A leucine in a loop, flanked by a glutamate and arginines, is the most distinctive residue of this site on 2-C-methyl-D-erythritol 2,4-cyclodiphosphate synthase from Rubrobacter xylanophilus. The site also takes in a phenylalanine and a largely nonpolar patch of strands.

Target sequence: MGGYRVGLGVDVHAFADPAEGRQLVLGGVRIPSERGLRGHSDADVLAHAVTDALLGAAGLEDIGHYFPDTDERFRDADSIWLLREARRIVGGGWEVVNVDAVVICERPRIREHREKMRENLAAALGVEASRVSVRGTTSERLGFTGRGEGIAAQAVCLLERAVGT

Starting minibinder, 87 residues: HHHDGDDDDDDRRERRRILGAFYRLVFLAASLGELSAAEARRAIELAEILKRDPDDENAFREFEALAKKMGLDDDDIERLREAFRRR

The two are predicted to dock like this:
């Protein structure tokens, strides 16, 4: 009988100063925005939350353990690629059942980008897009997300132990 | 046109939206380790107390302390206070 494991990922990135010219990336999608997010990689807060959910479900270390900010190999790294690498680290002993993720921000609206985000995340995880859900919500102008100071993301990932292993 | 009824329904929906956002922020704060599990549970309990008795000053002082710990500012807290007072 296979076992199940659930993992939770959470990530927060502040908006960068517009003069830094950073592009906003969420779920591997470049979204038109006056500001991008601050970070060593492309600062894709959604991909990072999903990565930590995956690693947590596998009982492994967090994203910073495998992809440290101090390592120049990951400067400006594509966070979808980091997720794909995390999936490889987790290995074939686990199958991804589903991912459910929420992006918390006042702006931008993500509705028209959700399908591409699902496709990018699912491809990195090696699953059909139907196994990945991405939703957006606001904090109703409360807190740092409500003040437009940054974006938060939360994700859960369910793993099932692979049959025949 | 039922302006009084429309205003009451809008206020009730606004209250629900603001309090729902507060609950989401409590869960986020707990996930980030900014609140302990006990503190997150207490924040939710205090919000429920204040929904029934918005003028409970002891509950509000404790609520305010936890809200500040999770990164809410004075304007946020005042909006929540107003939401508790809406019928």
């Amino acid at each position: 009988m296979g076992g199940y494991r659930v993992g939770l990922g959470v990530d927060v990135h502040a908006f960068a100063d517009p003069a830094e010219g950073r592009q906003l990336v969420l779920g591997g999608v470049r979204i038109p925005s006056e500001r991008g997010l601050r970070g060593h990689s492309d600062a894709d807060v959604l991909a990072h939350a999903v990565t930590d959910a995956l690693l947590g479900a596998a009982g492994l270390e967090d994203i910073g353990h495998y992809f440290p900010d101090t390592d120049e190999r990951f400067r400006d790294a594509d966070s979808i690629w980091l997720l794909r690498e995390a999936r490889r680290i987790v290995g074939g002993g686990w199958e991804v059942v589903n991912v459910d993720a929420v992006v918390i921000c006042e702006r931008p609206r993500i509705r028209e980008h959700r399908e591409k985000m699902r496709e990018n995340l699912a491809a990195a995880l090696g699953v059909e897009a139907s196994r990945v859900s991405v939703r957006g919500t606001t904090s109703e102008r409360l807190g740092f997300t409500g003040r437009g100071e940054g974006i938060a993301a939360q994700a859960v990932c369910l793993l099932e132990r692979a049959v025949g292993t | 046109h039922h302006h009084d009824g429309d205003d009451d329904d809008d206020d009730r929906r606004e209250r629900r939206r603001i309090l729902g956002a507060f609950y989401r922020l409590v869960f986020l704060a707990a996930s980030l380790g900014e609140l302990s599990a006990a503190e997150a549970r207490r924040a939710i309990e205090l919000a429920e107390i204040l929904k029934r008795d918005p003028d409970d000053e002891n509950a509000f002082r404790e609520f305010e302390a936890l809200a500040k710990k999770m990164g809410l500012d004075d304007d946020d807290i005042e909006r929540l206070r107003e939401a508790f007072r809406r019928r």

All structures and changes in binding described here were computed, not measured. At the start, binder helix 1 ran from the target's loop around L142 to the strand residues V10, V12, A152 and Q154, while binder helix 4 met the loop and the target's R147. Each trial mutated the parent sequence, meaning the best binder up to that point.

In trial 1, the D73N mutant was expected to bind about as well as the parent sequence. D73, in a binder loop, had formed a salt bridge with the target's R147, which the neutral asparagine only grazed. That charge pair apparently added little, as is common for exposed salt bridges. D73 was retained.

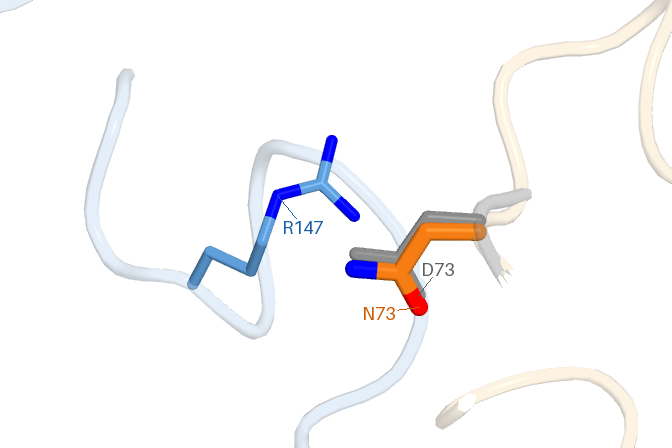
D73N beside target R147, with the old side chain in gray, the new one in orange and the target in blue. Each close-up shows one of several predicted models, with close polar atoms joined by dashes; the text counts only contacts that most of the models share.

Engineered into the parent sequence in trial 2, L28M loosened predicted binding. On helix 1, leucine had rested against the target's F144, A152 and Q154, and methionine kept F144 and A152 but lost Q154. A branched side chain probably filled this spot better than a flexible, linear one. The mutation was dropped.

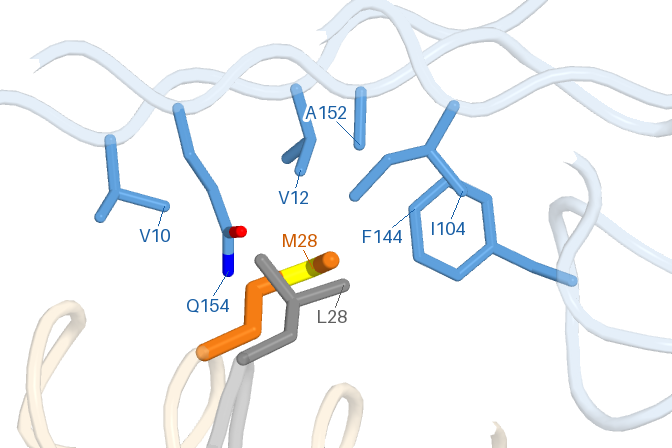
L28M among target V10, V12, I104, F144, A152 and Q154.

In trial 3, our model suggested that A21N severely hindered recognition of the target. This helix 1 alanine had sat against the target's S139 and E140, and with asparagine the binder could not be placed reliably. There was probably too little room for a larger side chain. A21 stayed.

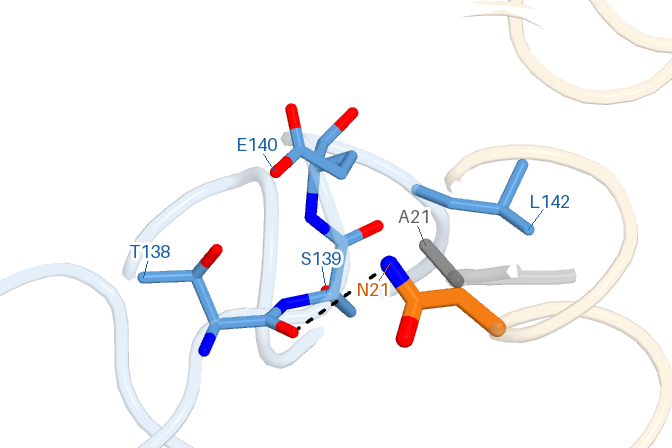
A21N with target T138, S139, E140 and L142.

Trial 4 concerned S31N and D76E together, and predicted binding improved. On helix 1, N31 lay against the target's V10 as serine had. On helix 4, E76 kept the aspartate's contact with target L142, its hydrogen bond to the G143 backbone and its salt bridge with R147, and now also packed against R147. The backbone of binder G71 gained a hydrogen bond to that same arginine. Glutamate's longer reach may have helped, but neither mutation was tested alone. Both were carried forward.

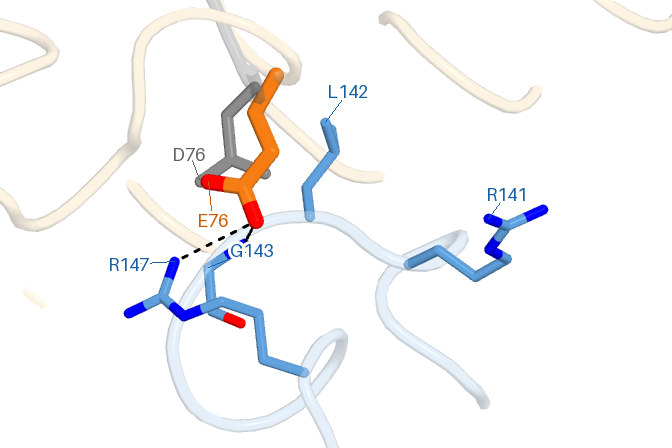
D76E with target R141, L142, G143 and R147.

Against the target, the R79Q variant of trial 5 was predicted to perform worse than the parent sequence. From helix 4, R79 had donated a hydrogen bond to the backbone of target E140, whereas glutamine only brushed E140 and L142. The shorter, neutral side chain seemed unable to hold that backbone, and R79 was kept.

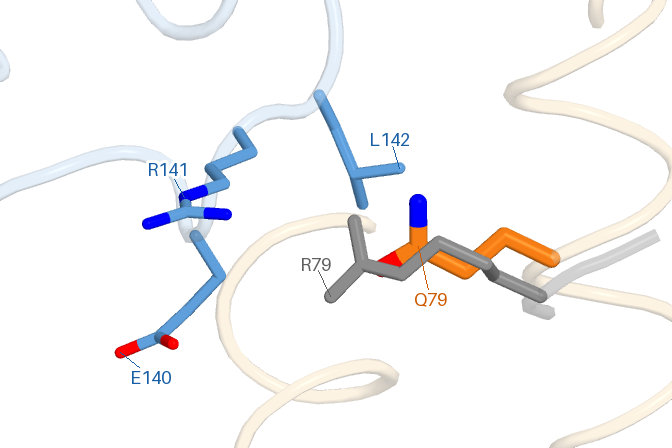
R79Q with target E140, R141 and L142.

Introducing I18Q and R79D in trial 6 greatly decreased the computed affinity. On helix 1, I18 had only skimmed target E140 and L142, and Q18 gained a hydrogen bond to the E140 backbone. D79, however, lost the arginine's bond to that backbone and made no lasting contact. An acid near E140 may have been repelled, although the effects of the two mutations were not separated. Neither was kept.

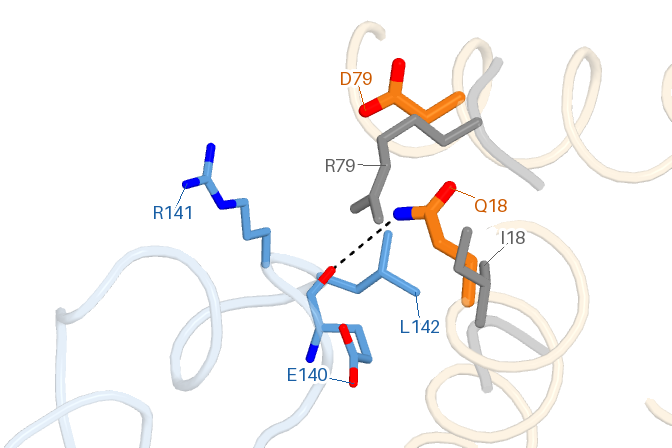
I18Q and R79D with target E140, R141 and L142.

In trial 7, the E76V mutant was expected to bind far less avidly than the parent sequence. Glutamate had tied helix 4 to the target's L142, G143 and R147, and with valine no dependable complex emerged. Valine's side chain can form neither a hydrogen bond nor a salt bridge, which plausibly explained the loss. E76 remained.

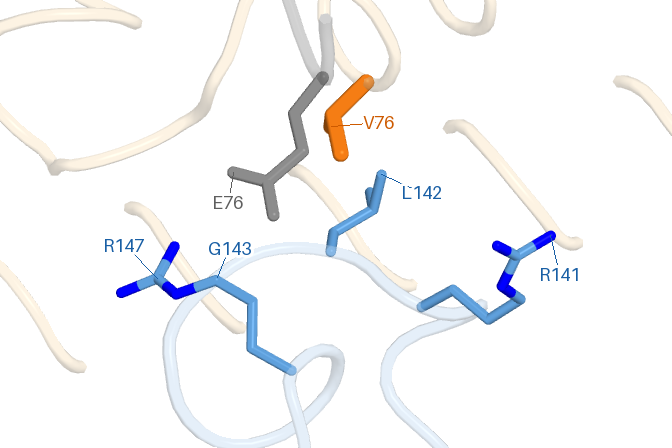
E76V with target R141, L142, G143 and R147.

Built into the parent sequence in trial 8, F22Y roughly preserved predicted binding. Either ring at this helix 1 position made only glancing contact with target L142, so the added hydroxyl presumably had little to gain or disturb. The parent sequence was unchanged.

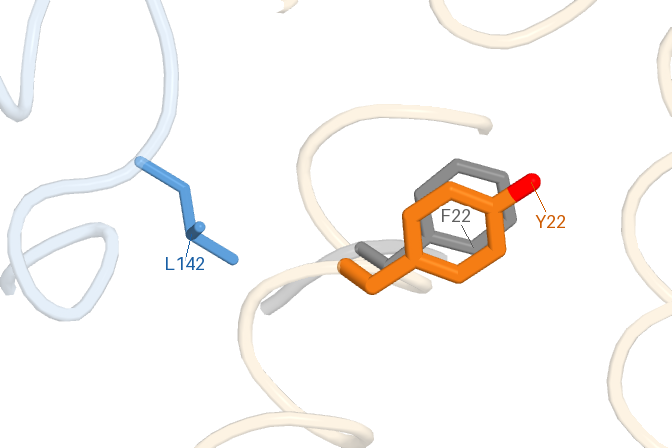
F22Y beside target L142.

In trial 9, our model suggested that L25H with N31Y strongly hindered recognition. Both sat on helix 1. L25 had covered the target's S139 and L142, and histidine met F144 instead, while Y31 kept V10 and added L8. Elsewhere, binder R24 gained contact with target I104, but binder L28 and L32 lost target A152 and V10, respectively. This suggested a shifted helix, which could have come from the polar histidine, the bulky tyrosine or both. The pair was discarded.

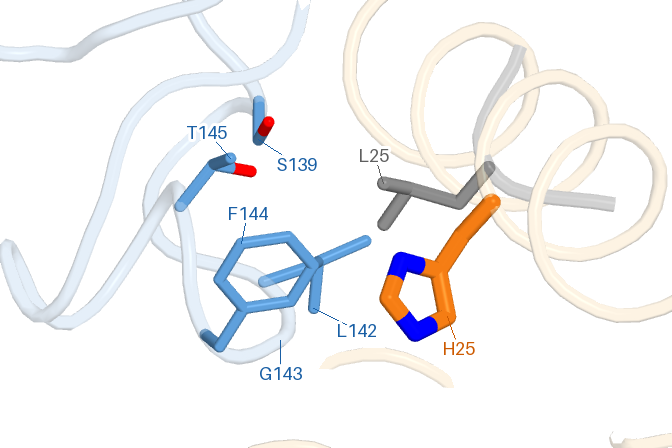
L25H with target S139, L142, G143, F144 and T145.

Trial 10 concerned L72A, and predicted binding worsened sharply. L72, in a binder loop, had leaned on target L142, and the alanine variant had no reliable bound arrangement. Trimming the leucine may have removed nonpolar cover for L142, or support for the binder's own loop. L72 was retained.

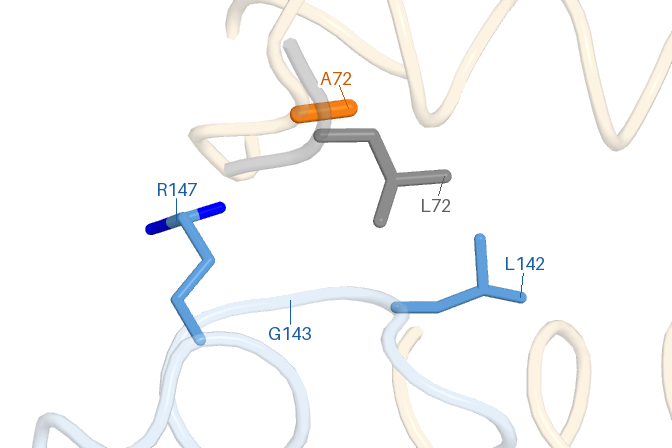
L72A with target L142, G143 and R147.

Against the target, the R79Y and L80F variant of trial 11 was predicted to perform far worse than the parent sequence. On helix 4, R79 had bonded to the backbone of target E140, while L80 by now only grazed L142. With both aromatic rings present, the binder's placement was too uncertain to read contacts from. The lost arginine and the added bulk were both possible causes, and neither mutation was kept.

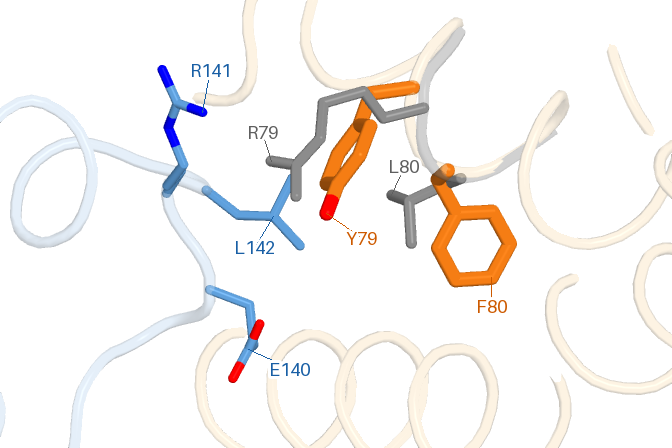
R79Y and L80F with target E140, R141 and L142.

Introducing L80F alone in trial 12 greatly decreased the computed affinity. Phenylalanine gave up the leucine's marginal contact with target L142, and binder L72 also came away from L142. The ring may have disturbed the binder's own packing around that target residue. L80F was thus sufficient for a large loss, which left the effect of R79Y unresolved. L80 stayed.

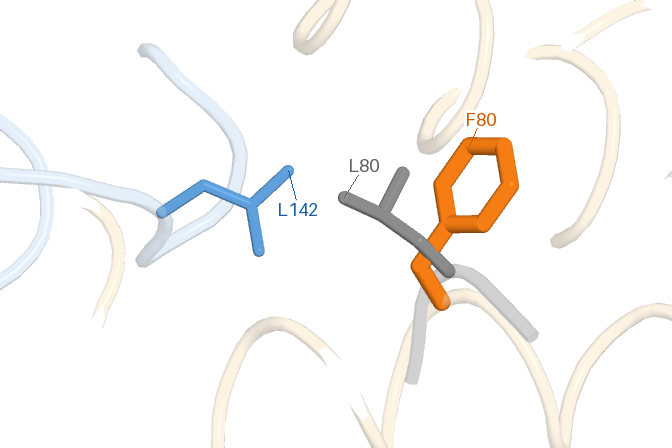
L80F beside target L142.

In trial 13, the A21G mutant was expected to bind more avidly than the parent sequence. Alanine had pressed on target S139 and E140, whereas glycine only brushed these and L142. Around it, binder R24 gained a salt bridge with target E140, binder N31 a hydrogen bond to Q154, and binder R79 a hydrogen bond to the R141 backbone, although binder L72 lost its packing on L142. Removing the methyl group probably let helix 1 settle closer, consistent with the poor result for the larger asparagine. A21G was carried forward.

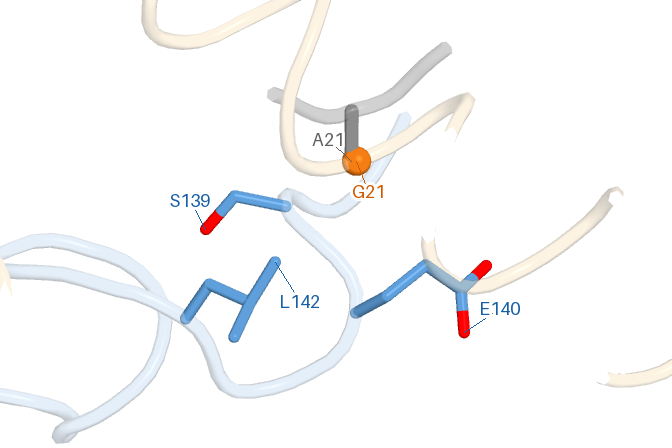
A21G with target S139, E140 and L142.

Engineered into the parent sequence in trial 14, F27Q tightened predicted binding. At this helix 1 position, phenylalanine and glutamine alike scarcely reached target Q154, so the contacts did not explain the gain. F27Q joined the parent sequence.

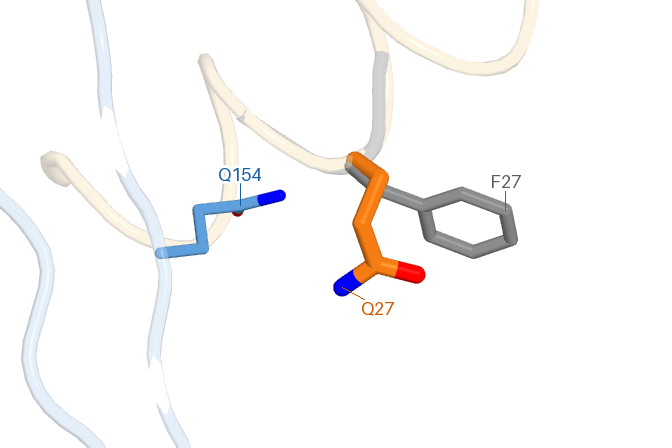
F27Q beside target Q154.

In trial 15, our model suggested that E34Q with E76D had little effect on recognition. Position 34, in a binder loop, made no persistent target contact in either form. D76 still engaged the target's L142, the G143 backbone and the charge of R147, but no longer packed against R147. The hydrogen bonds from binder G71 to R147 and from binder R79 to the R141 backbone also disappeared. Either acid therefore seemed serviceable at position 76, a reason not to credit trial 4 to D76E alone. Neither mutation was adopted.

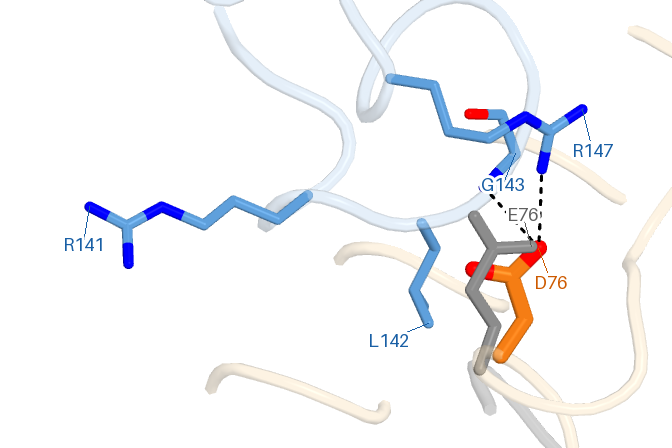
E76D with target R141, L142, G143 and R147.

The best design overall came from trial 14. It carried A21G, F27Q, S31N and D76E, had a confidently modelled interface, and was predicted to bind far better than the starting design.

Final sequence: HHHDGDDDDDDRRERRRILGGFYRLVQLAANLGELSAAEARRAIELAEILKRDPDDENAFREFEALAKKMGLDDDEIERLREAFRRR

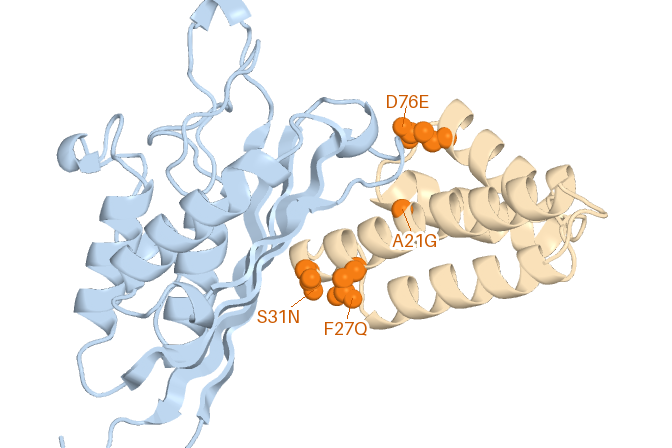
The final complex, with the target in pale blue, the binder in pale orange and the side chains that differ from the start as orange spheres.

Taken together, the predictions favored a binder helix with a row of leucines: L25 on the target's S139 and L142, L28 on F144, A152 and Q154, and L32, which was never varied, on V10 and V12. They favored the smallest possible residue at position 21, facing the target's loop, and glutamine over phenylalanine at 27. Polar side chains flanked this row, with binder R24 bonding to target T137, T138 and E140, and binder N31 to Q154.

On helix 4, the predictions favored an acid at 76 for the target's G143 backbone and R147, and arginine at 79 for the backbone of E140 and R141, with leucines kept at 80 and at loop position 72. They disfavored enlarging position 21, methionine at 28, trimming L72, replacing the acid at 76 with valine, shortening R79 and placing phenylalanine at 80, as well as the pairing of histidine at 25 with tyrosine at 31.